# Shaping a nanobody against an HxlR-type helix-turn-helix domain

The surface this binder covers is mostly helical. It combines a hydrophobic patch of leucines, tyrosines and a tryptophan with a flank of positively charged side chains. It belongs to an HTH hxlR-type domain-containing protein from Bacteroidota, and the binder is a 125-residue nanobody.

Target sequence: MLSIKDALEAVEGRWKLLILYSLCSGPKRFSEIGREVAGITDKTLAKELKALQANKLIKRDVYDTSPPTVEYTITKHGRSLNKVLYELWNWGLAHRKEVIGK

Starting nanobody sequence: QVQLVETGGGLVQAGGSLRLSCAASGRSISGYAVAWFRQAPGTEREFVALITKNGRTHYADSVKGRFVISRDNDKNMAYLQMNSLKSEDTAIYYCGALFDFLIALPVEADELQYWGQGTQVTVSS

Co-folded model of the target and the binder:
Amino acid sequence: MLSIKDALEAVEGRWKLLILYSLCSGPKRFSEIGREVAGITDKTLAKELKALQANKLIKRDVYDTSPPTVEYTITKHGRSLNKVLYELWNWGLAHRKEVIGK
Amino acid sequence: QVQLVETGGGLVQAGGSLRLSCAASGRSISGYAVAWFRQAPGTEREFVALITKNGRTHYADSVKGRFVISRDNDKNMAYLQMNSLKSEDTAIYYCGALFDFLIALPVEADELQYWGQGTQVTVSS
């Protein structure tokens, strides 16, 4: 049961999957993600990025530039969620038929 | 289950063109990205091109400008138009599909959920 709870918490909410989707096109800085994820505030984006990083779904790299450059990248672990979402989507289709009928 | 079948492979002279088709059955491909990979003897499968469910395309550098991927969801088909063929394009070409939600480029072969059996393309001098 803890493994399922951990998986649900890793992707729950309005923003985590949208942020991961934005990062699928390549590494991005904070402001770039904020522009692509419509409606997210900077405060919420910072919170969500920390959660995604803690679950190793993204990585944060700091480059020694002037000023310092920070980039976020979806990890291989983050990309692996695609197969999980596919199976959940399939289950949801079967579930809808069971609840609503055909 | 999605079944994929490639057609259109064959022998072609360098500089020539060939159009591969990928026919899907069992399920509509409208929710999937479709990709082409190729494999020469003694190598791993190499990414060639991908088209998203919304029609956005991506190419390996080695084929950019020469190959064009397209899709026709109504016919449940995807296509790879290969122009200006070179000997290094000789390979078995595979179409594959994956659920189009979290797709980061380049796509790895182990991320594809369905594969065709492949079609041979041979480019001769």

Residues are numbered sequentially along each chain, without an antibody numbering scheme. The nanobody makes contact through its CDR1 loop (around positions 27 to 32) and its CDR3 loop (around 98 to 114). Every structure and every shift in binding described here is computed, and none has been confirmed by measurement. Each trial changes the working design, meaning the best nanobody so far, and is compared with it.

## Trial 1

The nanobody's Arg27 changes to Met, Leu98 to Arg and Val107 to Ala. Arg27 hydrogen-bonds to the target's Tyr86 and Asn90 and lies against its Trp89. Leu98 and Val107 only graze the target's Asn82 and Arg79, respectively.

Together the changes are predicted to weaken binding greatly, and they are dropped. The variant cannot be placed reliably on the target. Methionine cannot reproduce arginine's hydrogen bonds, which may matter, although either accompanying change could also be responsible.

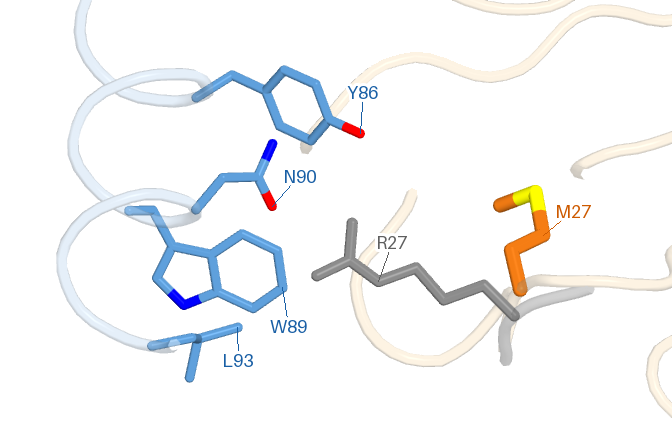
Arg27 to Met is shown near the target's Tyr86, Trp89 and Asn90, with the old side chain gray, the new one orange and target residues blue. In every panel, a dashed line is a polar contact in that particular model; the discussion ignores those that don't recur across predictions.

## Trial 2

Arg27 changes to Ser and Leu102 to Arg. Arg27 holds the contacts just described. Leu102 nestles among the target's Leu20, Tyr21, Cys24, Leu81, Asn82 and Leu85, and its backbone hydrogen-bonds to Asn82.

The prediction is that binding goes sharply down, so the starting design stays. No dependable model of the complex emerges. Burying a charge in a largely nonpolar pocket is probably costly, and serine is likely too short to reach Arg27's partners.

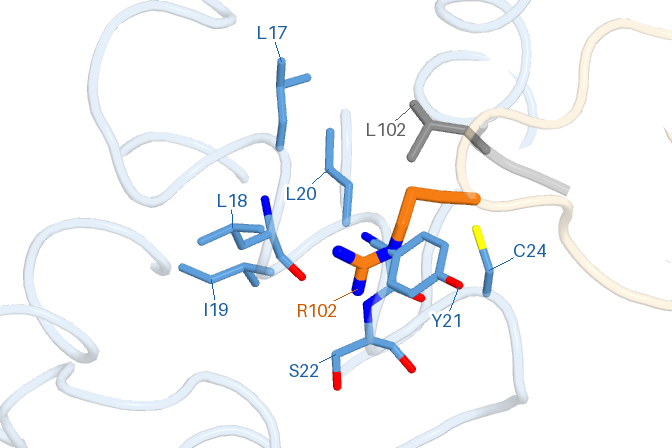
Leu102 to Arg is shown with the target's Leu20, Tyr21 and Cys24.

## Trial 3

Gly31 changes to Asn and Ala104 to Thr. Gly31 has no lasting contact, while Ala104 rests against the target's Cys24 and Arg79.

With these changes, predicted affinity rises, and the variant becomes the working design. Asn31 now lies against the target's Trp89, and Thr104 keeps alanine's partners. The nanobody's Phe101 also gains contact with the target's Tyr21, and its Tyr114 packs against Tyr86. Covering more aromatic surface plausibly helps, but neither change is tested alone.

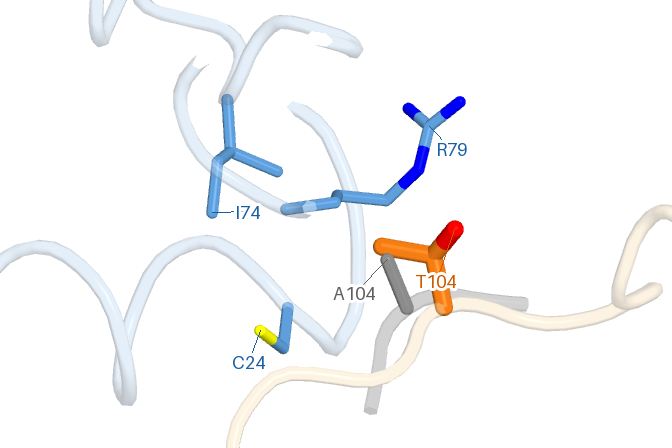
Ala104 to Thr is shown with the target's Cys24, Ile74 and Arg79.

## Trial 4

Asn31 changes to Tyr, Leu102 to Met and Ile103 to Thr. Asn31 touches the target's Trp89, Leu102 fills its pocket, and Ile103 just brushes the target's Cys24 and Asn82.

Following these changes, computed binding is greatly reduced, and none is kept. The variant's position is too uncertain to assign contacts. A bulky ring at 31, a more flexible chain at 102 or a more polar residue at 103 could each disturb the fit.

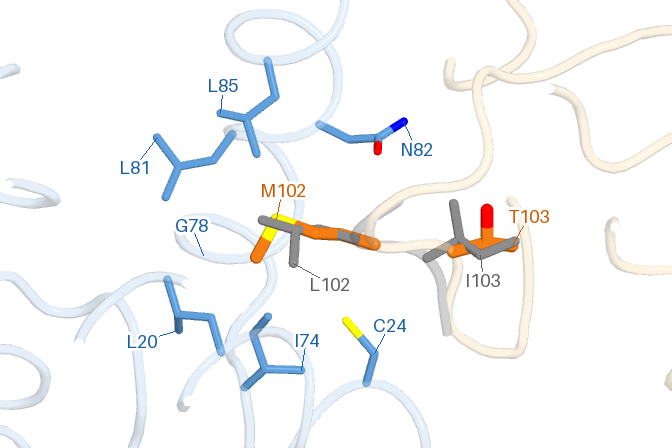
Leu102 to Met and Ile103 to Thr are shown near the target's Leu20, Cys24, Asn82 and Leu85.

## Trial 5

Phe99 and Phe101 both change to Tyr, and Asp110 to Asn. On the target, Phe99 covers Leu85, Tyr86 and Trp89, and Phe101 covers Tyr21 and Leu85. Both hydrogen-bond to Asn82 through their backbones. Asp110 forms a salt bridge with the target's Lys76 and a backbone hydrogen bond with Lys83.

The combination is predicted to be highly unfavorable and is set aside. It yields no trustworthy bound arrangement. The added hydroxyls may lack partners on this nonpolar surface, and neutral asparagine cannot maintain a salt bridge.

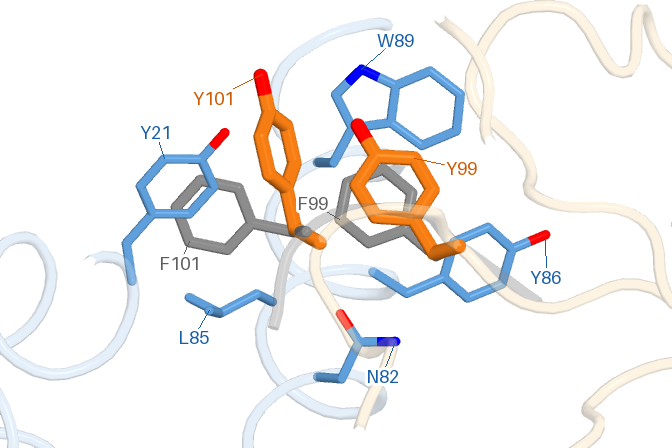
Phe99 to Tyr and Phe101 to Tyr are shown with the target's Tyr21, Leu85, Tyr86 and Trp89.

## Trial 6

Thr104, which sits against the target's Cys24 and Arg79, changes to Ile.

This change decreases the nanobody's predicted affinity, so threonine stays. Ile104 keeps both partners and also reaches the target's Ile74. However, the nanobody's Phe101 leaves the target's Tyr21, and its Glu111 loses a salt bridge to Arg79. The larger side chain seems to nudge CDR3 out of place, so a local gain in contact can cost more elsewhere.

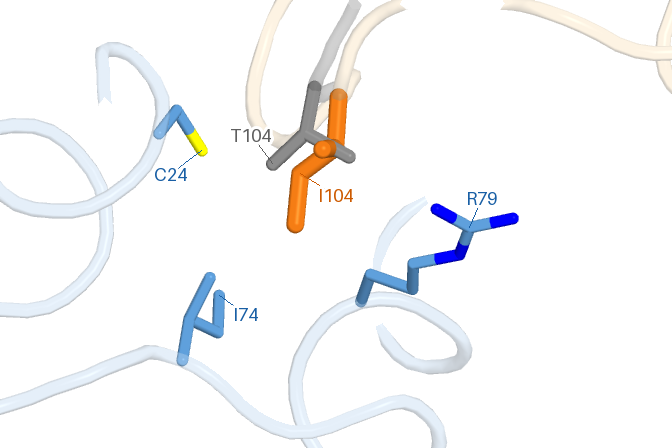
Thr104 to Ile is shown with the target's Cys24, Ile74 and Arg79.

## Trial 7

Tyr32 changes to Asp, Phe99 to Trp and Leu102 to Phe. Tyr32 packs against and hydrogen-bonds to the target's Tyr86. Phe99 covers the surface around that same tyrosine, and Leu102 occupies the pocket.

These changes weaken modelled binding and are not carried forward. Trp99 and Phe102 preserve their predecessors' contacts, and Phe102 also touches the target's Leu81. Asp32 makes no lasting contact, the nanobody's Arg27 lets go of the target's Trp89 and Asn90, and Asn31 also leaves Trp89. The losses cluster in CDR1, which suggests, without proving, that removing Tyr32 loosens that loop.

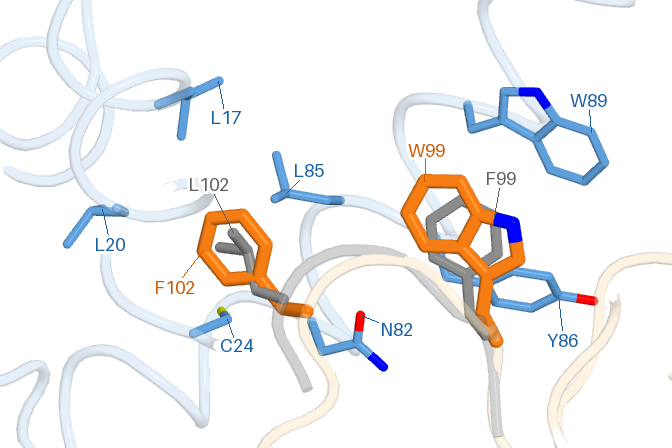
Leu102 to Phe and Phe99 to Trp are shown with the target's Leu20, Cys24, Leu85, Tyr86 and Trp89.

## Trial 8

Phe99 changes to Tyr and Leu102 to Val. The old side chains lie on either side of the target's Leu85, and both backbones hydrogen-bond to its Asn82.

Predicted binding is far down, and the working design stands. No reliable complex is obtained. Valine may underfill the pocket. Tyr99 has now appeared in two poorly ranked variants, but always with other changes, so its own effect is unclear.

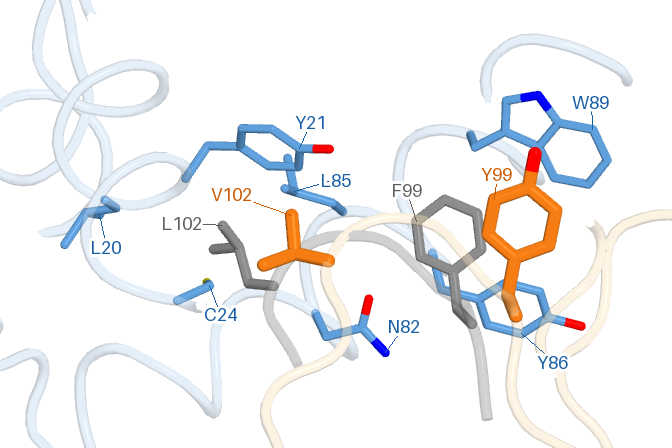
Leu102 to Val and Phe99 to Tyr are shown with the target's Leu20, Tyr21, Leu85 and Tyr86.

## Trial 9

Leu102 changes to Met, this time alone. The leucine touches the target's Leu20, Tyr21, Cys24, Asn82 and Leu85.

With this substitution, expected affinity falls steeply, and leucine is retained. Met102 keeps the backbone hydrogen bond and most partners, but trades the target's Tyr21 for Ile74. The nanobody's Phe101 also loses Tyr21, and its Tyr114 stops packing against the target's Tyr86. Methionine is nonpolar and similar in size, so the pocket appears to select for shape as well as hydrophobicity. This change could by itself account for trial 4.

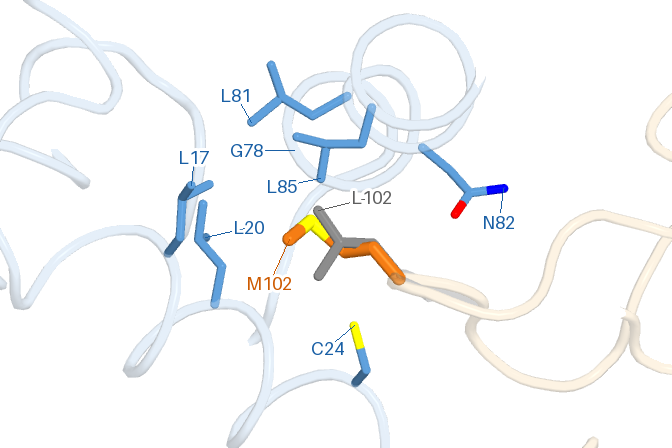
Leu102 to Met is shown with the target's Leu20, Cys24, Leu81 and Leu85.

## Trial 10

Leu112, a CDR3 residue with no lasting target contact, changes to Ile.

After this change, predicted binding is enhanced, and Ile112 enters the working design. It makes no lasting contact either, and the nanobody's Phe101 loses its backbone hydrogen bond to the target's Asn82. The contacts do not explain the gain, though an effect on loop shape is possible.

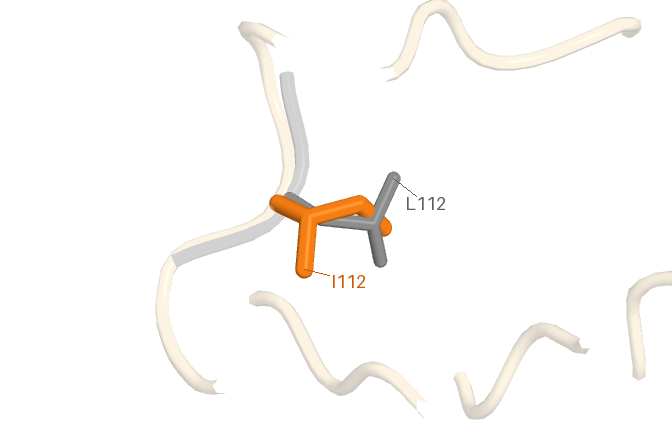
Leu112 to Ile is shown, with no target residue close enough to be drawn.

## Trial 11

Phe99 changes to Trp, Thr104 to Ala and Gln113 to Asn. On the target, Phe99 covers Leu85, Tyr86 and Trp89. Thr104 touches Cys24 and Arg79 and hydrogen-bonds to the latter, while Gln113 lies against Lys83 and Tyr86.

The set is computed to be favorable, and all three changes are carried forward. Trp99 retains phenylalanine's contacts, and Asn113 keeps only the target's Tyr86. Ala104 leaves Cys24 but still packs against Arg79, to which the backbones of both Ala104 and the nanobody's Pro106 hydrogen-bond. A broader ring at 99 and a closer approach to Arg79 may each help, but their shares cannot be separated.

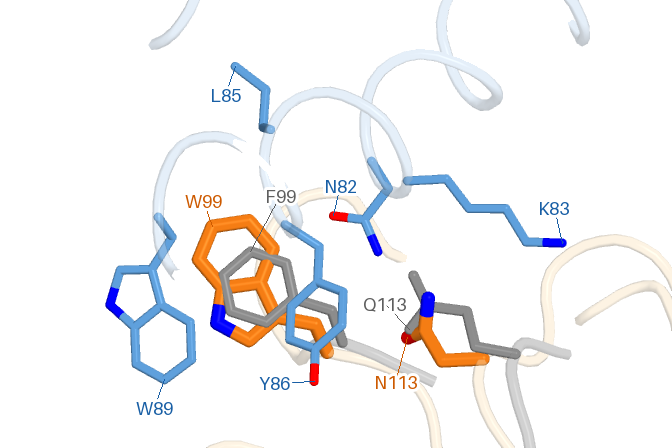
Phe99 to Trp and Gln113 to Asn are shown with the target's Lys83, Leu85, Tyr86 and Trp89.

## Trial 12

Leu102 and Val107 both change to Ile. Leu102 spans the pocket, whereas Val107 only skims the target's Arg79.

The pair greatly decreases predicted affinity and is discarded. Ile107 remains marginal. Ile102 keeps the target's Leu20, Cys24 and Asn82 but loses Tyr21 and Leu85. Isoleucine branches closer to the backbone than leucine does, which probably keeps it from filling the same space.

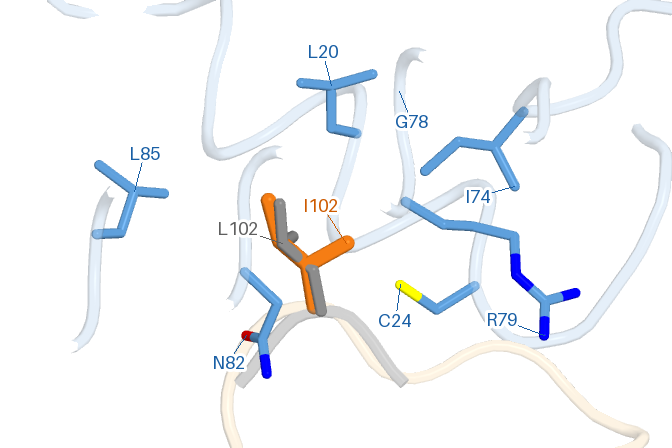
Leu102 to Ile is shown with the target's Leu20, Cys24, Asn82 and Leu85.

## Trial 13

Ala104 changes to Ile, Asp110 to Ser and Asn113 to Pro. Ala104 engages the target's Arg79, Asp110 its Lys76 and Lys83, and Asn113 its Tyr86.

These changes are expected to weaken binding severely, and the working design is unchanged. The variant has no well-defined placement. Ile104 was already unfavorable in trial 6, serine removes the charge that pairs with Lys76, and proline may distort the loop.

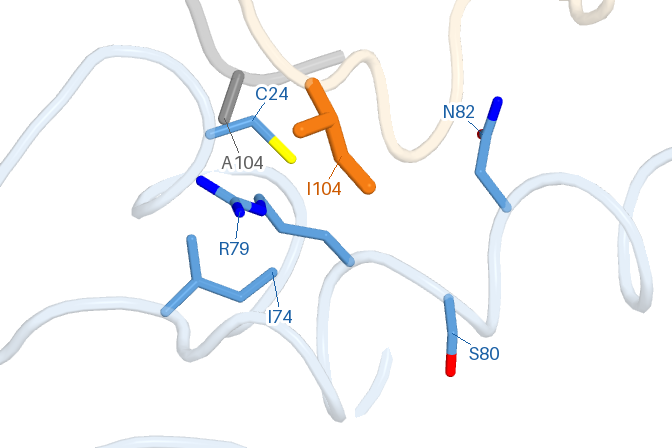
Ala104 to Ile is shown with the target's Cys24, Ile74 and Arg79.

## Trial 14

Leu102 changes to Val, with no accompanying change. The leucine reaches across the pocket from the target's Tyr21 and Cys24 to its Leu85.

Computed binding is sharply down, so leucine stays. Val102 loses those three partners, keeps Leu20 and Asn82, and gains Ile74 and Arg79. Other contacts appear, including the nanobody's Lys53 against the target's Tyr21 and Phe101 against its Leu17. Meanwhile, the nanobody's Arg27 and Tyr32 lose their hydrogen bonds to Tyr86, and Ala104 loses its bond to Arg79. The shorter side chain apparently lets the whole interface shift, and the new contacts do not compensate.

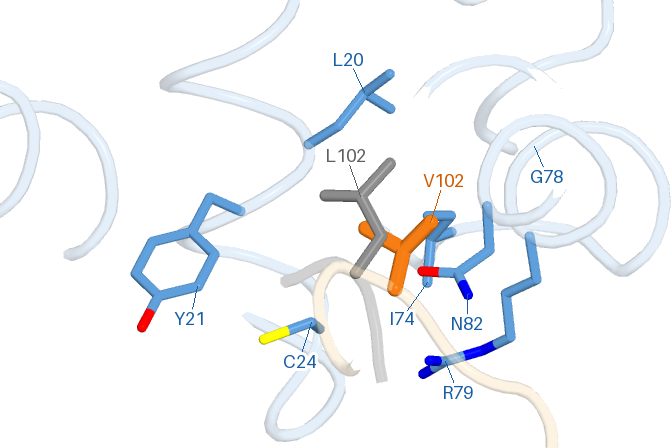
Leu102 to Val is shown with the target's Leu20, Tyr21, Cys24, Ile74 and Arg79.

## Trial 15

Trp99 changes to Met and Glu111 to Asp. Trp99 covers the target's Leu85, Tyr86 and Trp89, and Glu111 forms a salt bridge with its Arg79.

With these changes, predicted affinity falls markedly, and neither is kept. The bound arrangement is too uncertain to interpret. Methionine lacks a flat aromatic face, and aspartate, despite keeping the charge, may be too short to reach the arginine.

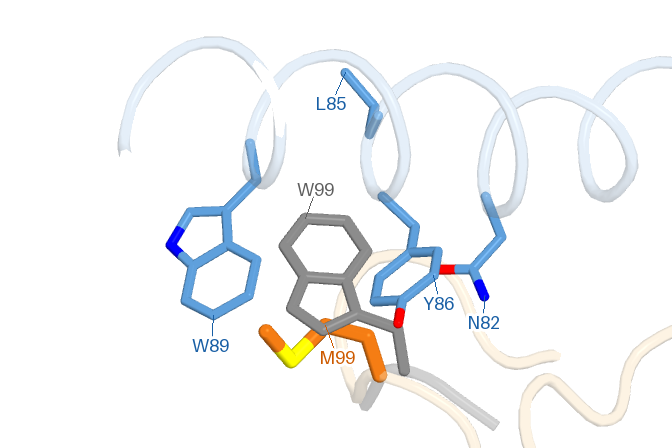
Trp99 to Met is shown with the target's Asn82, Leu85, Tyr86 and Trp89.

## Trial 16

Phe101 and Glu111 both change to Asp. Phe101 rests on the target's Tyr21 and Leu85, while Glu111 pairs with its Arg79.

Following these changes, modelled binding is greatly reduced, and they are dropped. No convincing complex is found. A carboxylate probably suits the nonpolar site of Phe101 poorly. Asp111 is shared with trial 15, however, and could contribute to both results.

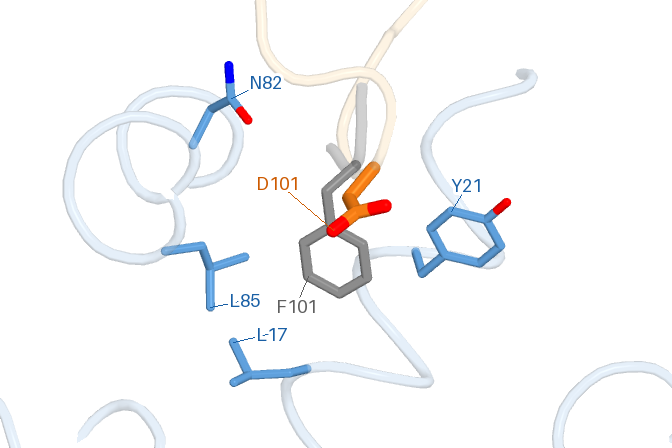
Phe101 to Asp is shown with the target's Leu17, Tyr21 and Leu85.

## The resulting design

The best design is the one from trial 11. It has a confidently modelled interface and is predicted to bind far better than the start. Its net changes are Gly31 to Asn, Phe99 to Trp, Leu112 to Ile and Gln113 to Asn, since position 104 returns to alanine.

Final nanobody sequence: QVQLVETGGGLVQAGGSLRLSCAASGRSISNYAVAWFRQAPGTEREFVALITKNGRTHYADSVKGRFVISRDNDKNMAYLQMNSLKSEDTAIYYCGALWDFLIALPVEADEINYWGQGTQVTVSS

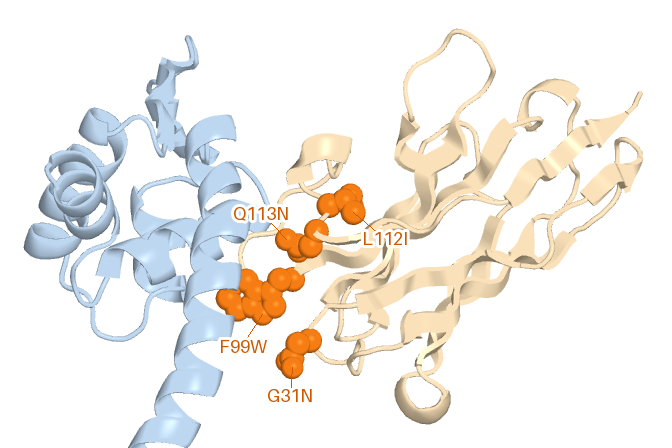
The final complex is shown with the target pale blue, the nanobody pale orange and side chains that differ from the start as orange spheres.

## What this target wants from a binder

The predictions favor leucine at nanobody position 102, seated among the target's Leu20, Tyr21, Cys24 and Leu85, with its backbone bonded to Asn82. Methionine and valine each bring a large predicted loss on their own, and no variant carrying isoleucine, phenylalanine or arginine there improves on leucine.

Beside that pocket, the models favor aromatic rings without hydroxyls: Trp or Phe at 99 against the target's Leu85, Tyr86 and Trp89, and Phe at 101 against Tyr21 and Leu85. The nanobody's Arg27, Tyr32 and Tyr114 supply hydrogen bonds to the target's Tyr86, while Asn31 rests on its Trp89 and Asn113 on Tyr86. These preferences are less certain because they are never tested singly.

Along the positive flank, the best model pairs the nanobody's Glu108 and Asp110 with the target's Lys76, and Glu111 with Arg79. The predictions favor a small residue at 104, Ala or Thr, and isoleucine at 112 for reasons the contacts do not reveal. They argue against added bulk at 104 and, more tentatively, against charges on the hydrophobic patch, removing Tyr32, and shortening or neutralizing the acidic side chains.